# Nanobody recognition of a recombinase family protein from Bacilli

Target, a recombinase family protein from Bacilli (possibly a single domain): MKIGYARVSTGLQNLDLQEDSLKSEGCQKIFTDKISGAKSKRPGLKNAIDFAREGGTIVVWQLDRLGRNMQDLITIVNLLNDRGISFYSIQENITMDKSSSTGQLMFHLFAAFAE

Starting nanobody (both chains are numbered sequentially, without an antibody numbering scheme): QVQLVESGGGLVQAGGSLRLSCAASGRTLSDYAVGWFRQAQGKEREFVATIYWSYDITYYTNSVKGRFTISRDDATNTVYLQMNSLKPEDTAIYYCAAVPGSRLVSGRRRGNYDYWGQGTQVTVSS

Co-folded model of the target and the binder:
């Protein structure tokens, strides 16, 4: 089951773009956070993860919608692993599931952020 | 350097409730994952629950799902374990543990946590 997650600070057009991409990827439901800043809470992300259940997949348009920086992304990957939830980022074409090694995933994340 | 102090343990009848506290000092835990573990006499320390602080994402061992709730309070830098519908099998020393969330490969494994409290005894009588 694919559950979409979108994050914007403002701007209807940016949210519409993310939602369209998530729908095209087959997401059944989309959760949203309209916040910015490193310390802002993310109730949309929490709701998406709670809705997904074990075996589900969180889909984001781009990695920076999931995490604000590398440390944040790694933490989110760890909590998804603990819940047995996979993720997929459309733009970077990066997947994490039960078969992914931590080292392999970290290499892909480092490559994505080296740009 | 993080220091953790558990409190709130005690004796309770089966079916009762207790709330454990894990107060942290030295650093705020906002970037940490915090876990509760328990150790019954003669057994290995086992996983109970974990919270990823910033995200308020939790998960539990199967035997406590629906009965225990882990939560946190930013203002007091404290993690709680609300234990409801307690059973004699829940009798154990309960420990809280912490590690930066980015370094936690699996919250279920006690070896993945850097900091530990001294423990608090919970005894559930029939």
């Amino acid at each position: 089951m694919k559950i979409g997650y979108a994050r914007v600070s403002t701007g209807l057009q940016n949210l519409d773009l993310q939602e369209d991409s998530l729908k095209s990827e087959g997401c059944q439901k989309i959760f949203t956070d309209k916040i910015s800043g490193a310390k802002s809470k993310r109730p949309g992300l929490k709701n998406a993860i709670d809705f997904a259940r074990e075996g589900g997949t969180i889909v984001v348009w781009q990695l920076d919608r999931l995490g604000r920086n590398m440390q944040d992304l790694i933490t989110i990957v760890n909590l998804l692993n603990d819940r047995g939830i996979s993720f997929y980022s459309i733009q970077e074409n990066i997947t994490m599931d039960k078969s992914s090694s931590t080292g392999q995933l970290m290499f892909h994340l480092f490559a994505a952020f080296a740009e | 350097q993080v220091q953790l102090v558990e409190s709130g343990g005690g004796l309770v009848q089966a079916g009762g409730s207790l709330r454990l506290s894990c107060a942290a000092s030295g650093r705020t835990l906002s970037d940490y994952a915090v876990g509760w573990f328990r150790q019954a006499q003669g057994k290995e320390r086992e996983f109970v629950a974990t919270i990823y602080w910033s995200y308020d994402i939790t998960y539990y061992t199967n035997s406590v799902k629906g009965r225990f709730t882990i939560s946190r309070d930013d203002a007091t830098n404290t993690v709680y374990l609300q234990m409801n519908s307690l059973k004699p099998e829940d009798t154990a020393i309960y420990y809280c543990a912490a590690v930066p969330g980015s370094r936690l490969v699996s919250g279920r494994r006690r070896g993945n946590y850097d900091y530990w409290g001294q423990g608090t005894q919970v005894t559930v009588s029939s």

Nothing was measured at the bench; all structures and effects on binding are a model's predictions.

Design 1. The S106R variant was predicted to bind more weakly than the starting nanobody. Binder S106, in CDR3, only grazed target D82, and arginine did no more, forming no salt bridge despite its opposite charge. Binder I57 also lost its packing against target R83, suggesting that the larger residue disturbed the nearby fit.

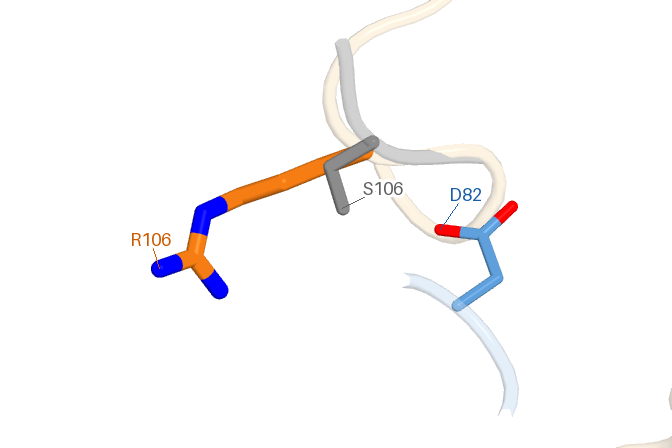
S106R beside target D82, with the old side chain in gray, the new one in orange and target residues in blue. The close-ups each come from a single predicted structure, whose polar contacts are dashed; the discussion ignores those that don't recur across predictions.

Design 2. After Y52L, the binder was expected to hold the target far more loosely than the current lead, still the starting nanobody. Binder Y52, in CDR2, had lain against the helical target residues T75, N78, L79 and D82 and hydrogen-bonded to D82. Leucine offered neither a flat ring nor a hydroxyl, and the variant could not be placed reliably on the target.

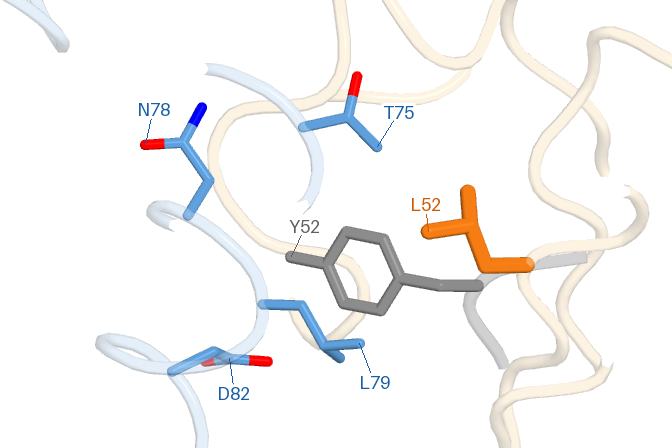
Y52L with target T75, N78, L79 and D82.

Design 3. According to the structural model, Y52M together with S106G greatly decreased binding. No trustworthy complex emerged. Methionine could not reproduce the tyrosine's hydrogen bond to target D82, while glycine removed a side chain that had made little contact. Position 52 was the likelier cause, but the two mutations were not separated.

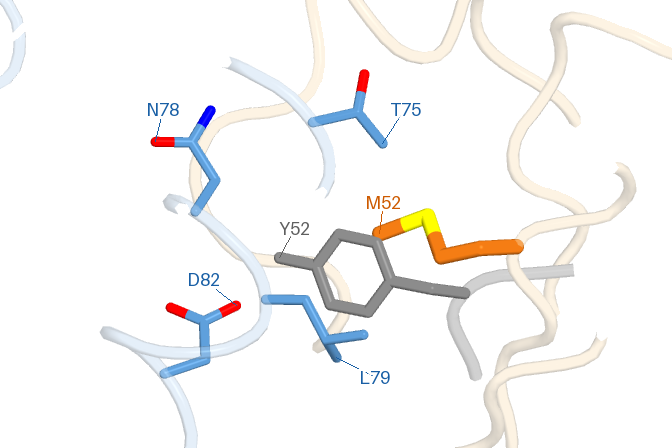
Y52M with target T75, N78, L79 and D82.

Design 4. Y52R likely disfavored complex formation by a wide margin. Arginine could in principle have paired with target D82, yet no dependable binding geometry was found. A flexible, charged chain was presumably a poor substitute for a ring resting on target T75 and L79.

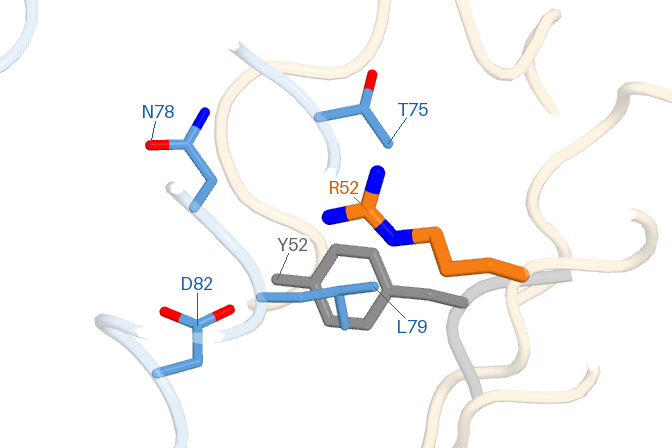
Y52R with target T75, N78, L79 and D82.

Design 5. The G107Q variant was computed to bind far more weakly than the current lead. Binder G107, in CDR3, had hydrogen-bonded to target D82 through its backbone, whereas the glutamine variant had no well-defined position on the target. This close approach may have depended on glycine's small size or backbone freedom.

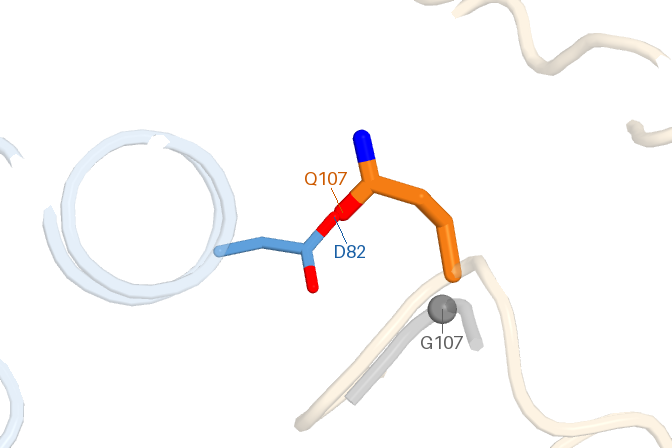
G107Q beside target D82.

Design 6. With Y52H, the binder's predicted hold was much looser than the current lead's. Histidine retained an aromatic ring and could form hydrogen bonds, but the model did not settle on a complex. The shorter, more polar side chain probably could not both cover target T75, N78 and L79 and reach D82.

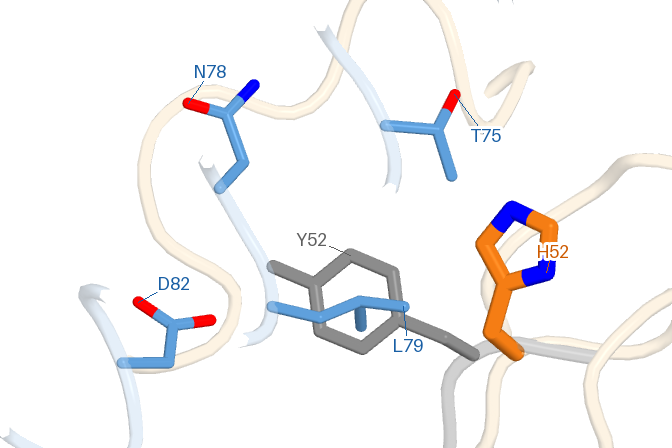
Y52H with target T75, N78, L79 and D82.

Design 7. In the model, S30W increased binding. Binder S30, in CDR1, had made no lasting contact, whereas tryptophan packed against K39, S40 and K41 in a target loop. Its broad ring suited the long hydrocarbon stems of lysines and probably helped by enlarging the interface. This variant became the current lead.

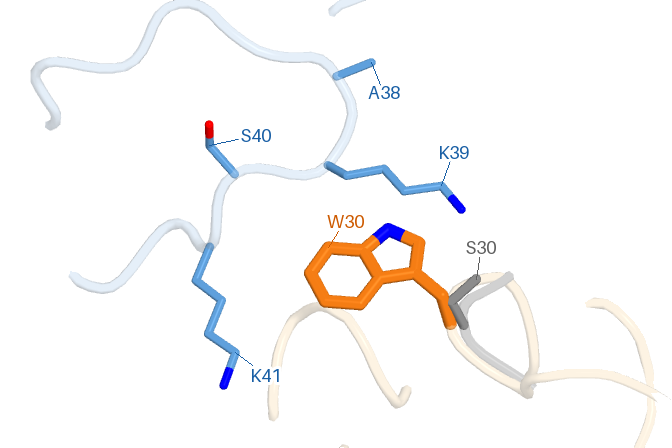
S30W against target A38, K39, S40 and K41.

Design 8. Y55S combined with L104A was predicted to disfavor complex formation strongly. Binder Y55, in CDR2, had packed on target L45, T75, I76 and L79 and hydrogen-bonded to D72, while L104, in CDR3, had bonded to target N78 through its backbone. No credible complex remained. Serine was probably too small to cover that largely hydrophobic patch, although the alanine may have shared the blame.

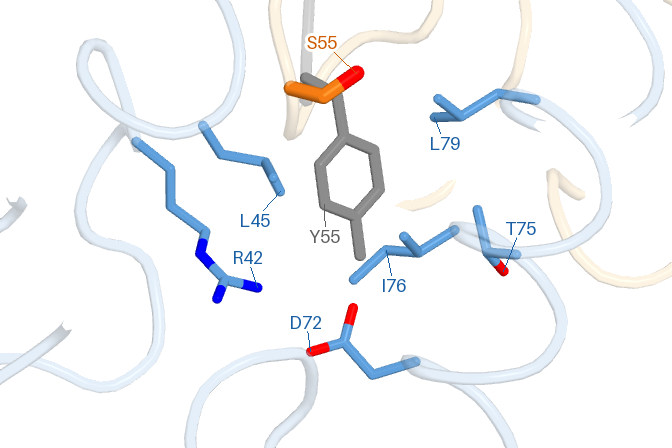
Y55S with target R42, L45, D72, T75, I76 and L79.

Design 9. The Y59F variant bound more tightly than the current lead in the prediction. Binder Y59, in CDR2, had hydrogen-bonded to target D82 in the starting nanobody, but in the current lead it only packed there. Phenylalanine kept that packing, and binder R108 gained a hydrogen bond to the D82 backbone. Removing a hydroxyl with no target partner may have let the neighboring residues settle more favorably. Y59F was carried forward with S30W.

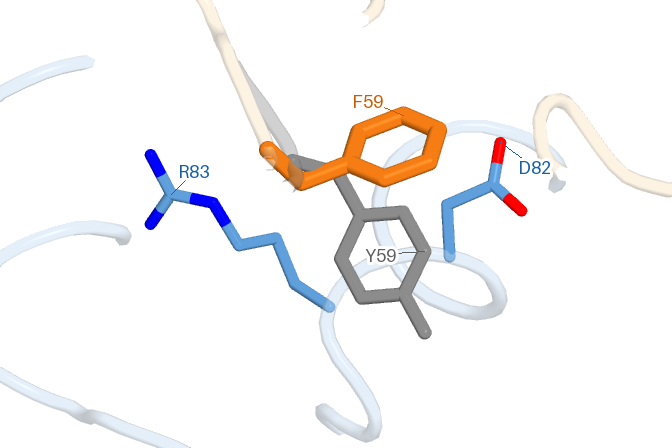
Y59F beside target D82 and R83.

Design 10. After I57L, the modelled hold on the target was far looser than that of the current lead. Binder I57, in CDR2, had packed against target K46, I49, L79 and R83, and leucine kept all but R83. Because the two residues are isomers, shape was the likely cause: isoleucine branches next to the backbone, leucine one carbon farther out.

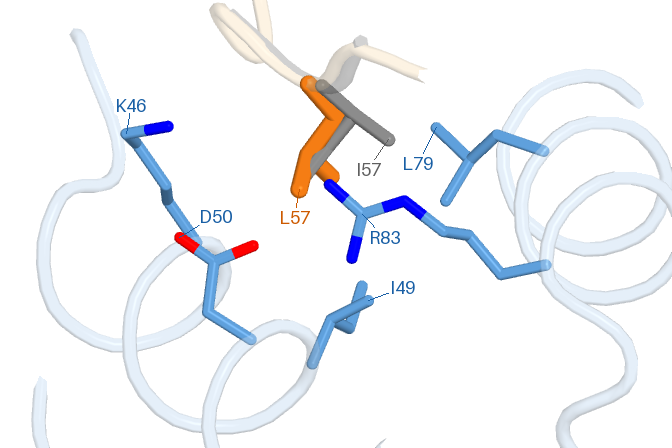
I57L among target K46, I49, D50, L79 and R83.

Design 11. The structural model indicated that Y52F sharply decreased binding. Phenylalanine kept the ring that had packed on target T75, N78 and L79, but lacked the hydroxyl for bonding to D82, and the complex could no longer be modelled with confidence. Unlike the hydroxyl at binder position 59, this one appeared essential.

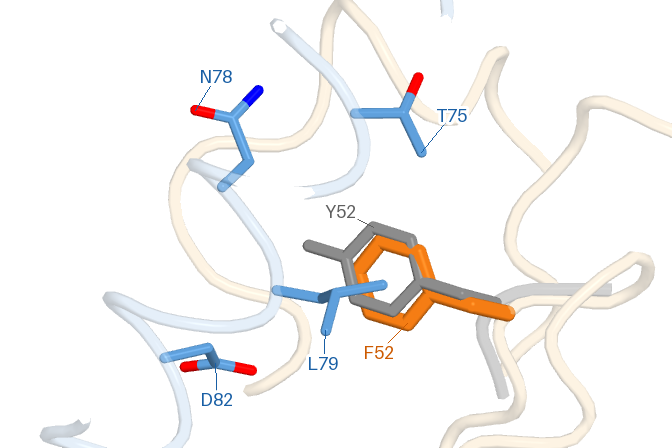
Y52F with target T75, N78, L79 and D82.

Design 12. T58E likely left complex formation about unchanged. The backbone hydrogen bond from this CDR2 position to target R83 survived, and glutamate added a salt bridge to target K46. The cost of stripping water from the two charges may have offset their attraction. The mutation was not retained.

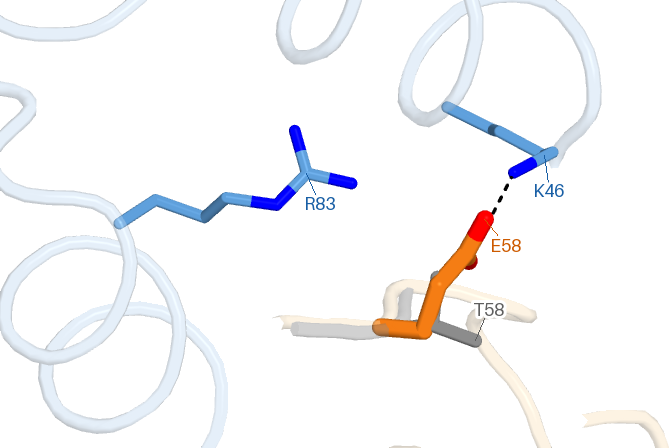
T58E with target K46 and R83.

Design 13. Compared with the current lead, the G107P variant was a weaker predicted binder. Proline packed on target D82 but, having no amide hydrogen, gave up glycine's backbone hydrogen bond. Binder Y52 lost its bond to D82 and its packing on target N78, and binder I57 lost contact with target R83. New packing of binder F59 on target L79 and R83 apparently did not compensate. As with glutamine, a side chain here seemed to crowd a close fit.

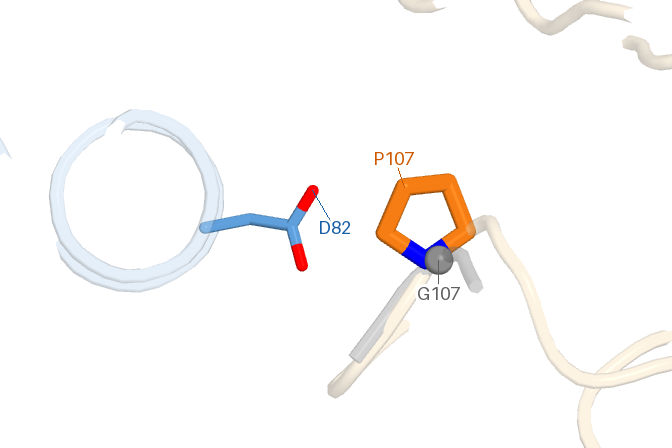
G107P beside target D82.

Design 14. After R103T, the binder was expected to hold on more loosely than the current lead. Both arginine and threonine at this CDR3 position merely brushed target N78, so the contacts did not explain the loss.

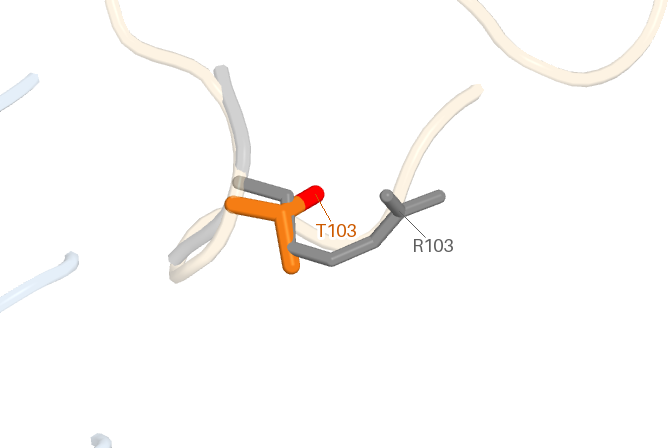
R103T, with no target residue near enough to be drawn.

Design 15. According to the model, W30D with S106Y greatly decreased binding. Tryptophan's packing on target K39, S40 and K41 gave way to a glancing contact with K39, and aspartate formed no salt bridge to either lysine. Tyrosine at binder position 106 lost even serine's faint contact with target D82. The missing tryptophan probably mattered, but neither mutation was tested alone.

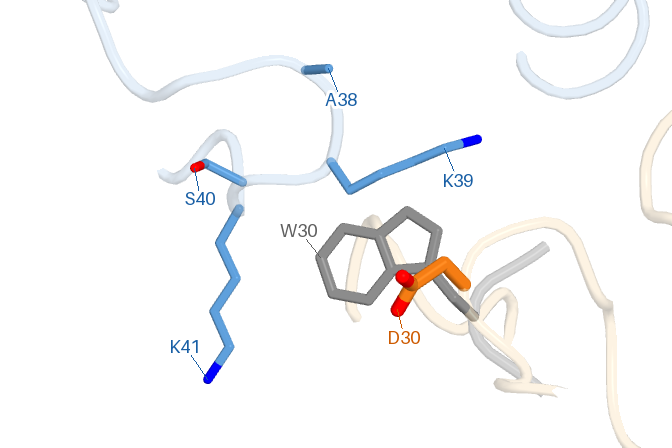
W30D near target A38, K39, S40 and K41.

Design 16. I57V together with L104I likely favored complex formation. Valine gave up contact with target K46 but kept I49, L79 and, unlike leucine, R83, consistent with a preference for branching next to the backbone. At binder position 104, packing on target N78 replaced a backbone hydrogen bond to it. Binder S106 gained a hydrogen bond to target D82, while binder S102 lost its backbone bond to N78. Neither mutation could be credited alone, and both were kept.

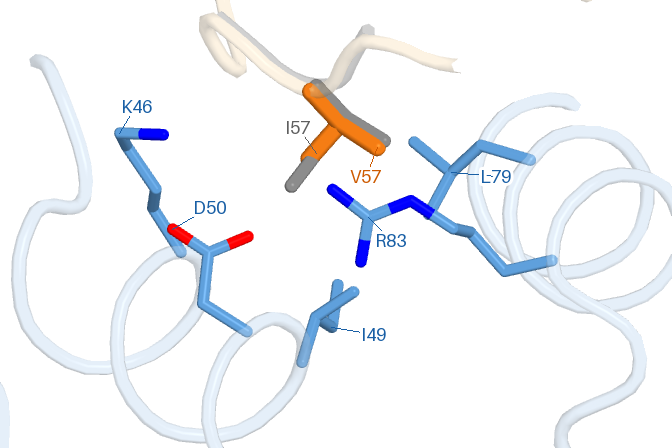
I57V among target K46, I49, D50, L79 and R83.

Design 16 was the best overall, carrying S30W, I57V, Y59F and L104I. It was predicted to bind far better than the starting nanobody, with a confidently modelled interface.

Final nanobody: QVQLVESGGGLVQAGGSLRLSCAASGRTLWDYAVGWFRQAQGKEREFVATIYWSYDVTFYTNSVKGRFTISRDDATNTVYLQMNSLKPEDTAIYYCAAVPGSRIVSGRRRGNYDYWGQGTQVTVSS

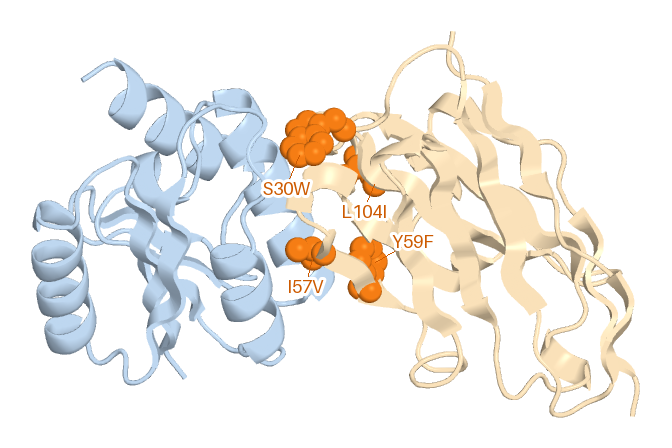
The final complex, with the target in pale blue, the binder in pale orange and the side chains that differ from the start as orange spheres.

The predictions favored a binder that covered the target's helical face around T75, N78, L79 and D82 with CDR2 and CDR3. Binder position 52 needed tyrosine, apparently for both its ring and its bond to target D82. Y55 covered the hydrophobic patch of target L45, I76 and L79 while bonding to D72, though it was never mutated alone. Position 57 suited a β-branched hydrophobic residue, valine or isoleucine, reaching target I49, L79 and R83. Phenylalanine was preferred over tyrosine at 59, and tryptophan at 30 extended the interface to the target's K39–K41 loop. In CDR3, the model favored glycine at 107 and serine at 106 beside target D82 and arginine over threonine at 103, and it accommodated isoleucine at 104 against target N78.

The predictions argued against replacing Y52 or G107, placing leucine at 57, or adding bulk at 106. Charges introduced near oppositely charged target residues brought no predicted gain, whereas close packing and well-placed hydrogen bonds, particularly to target D82, marked the favored designs.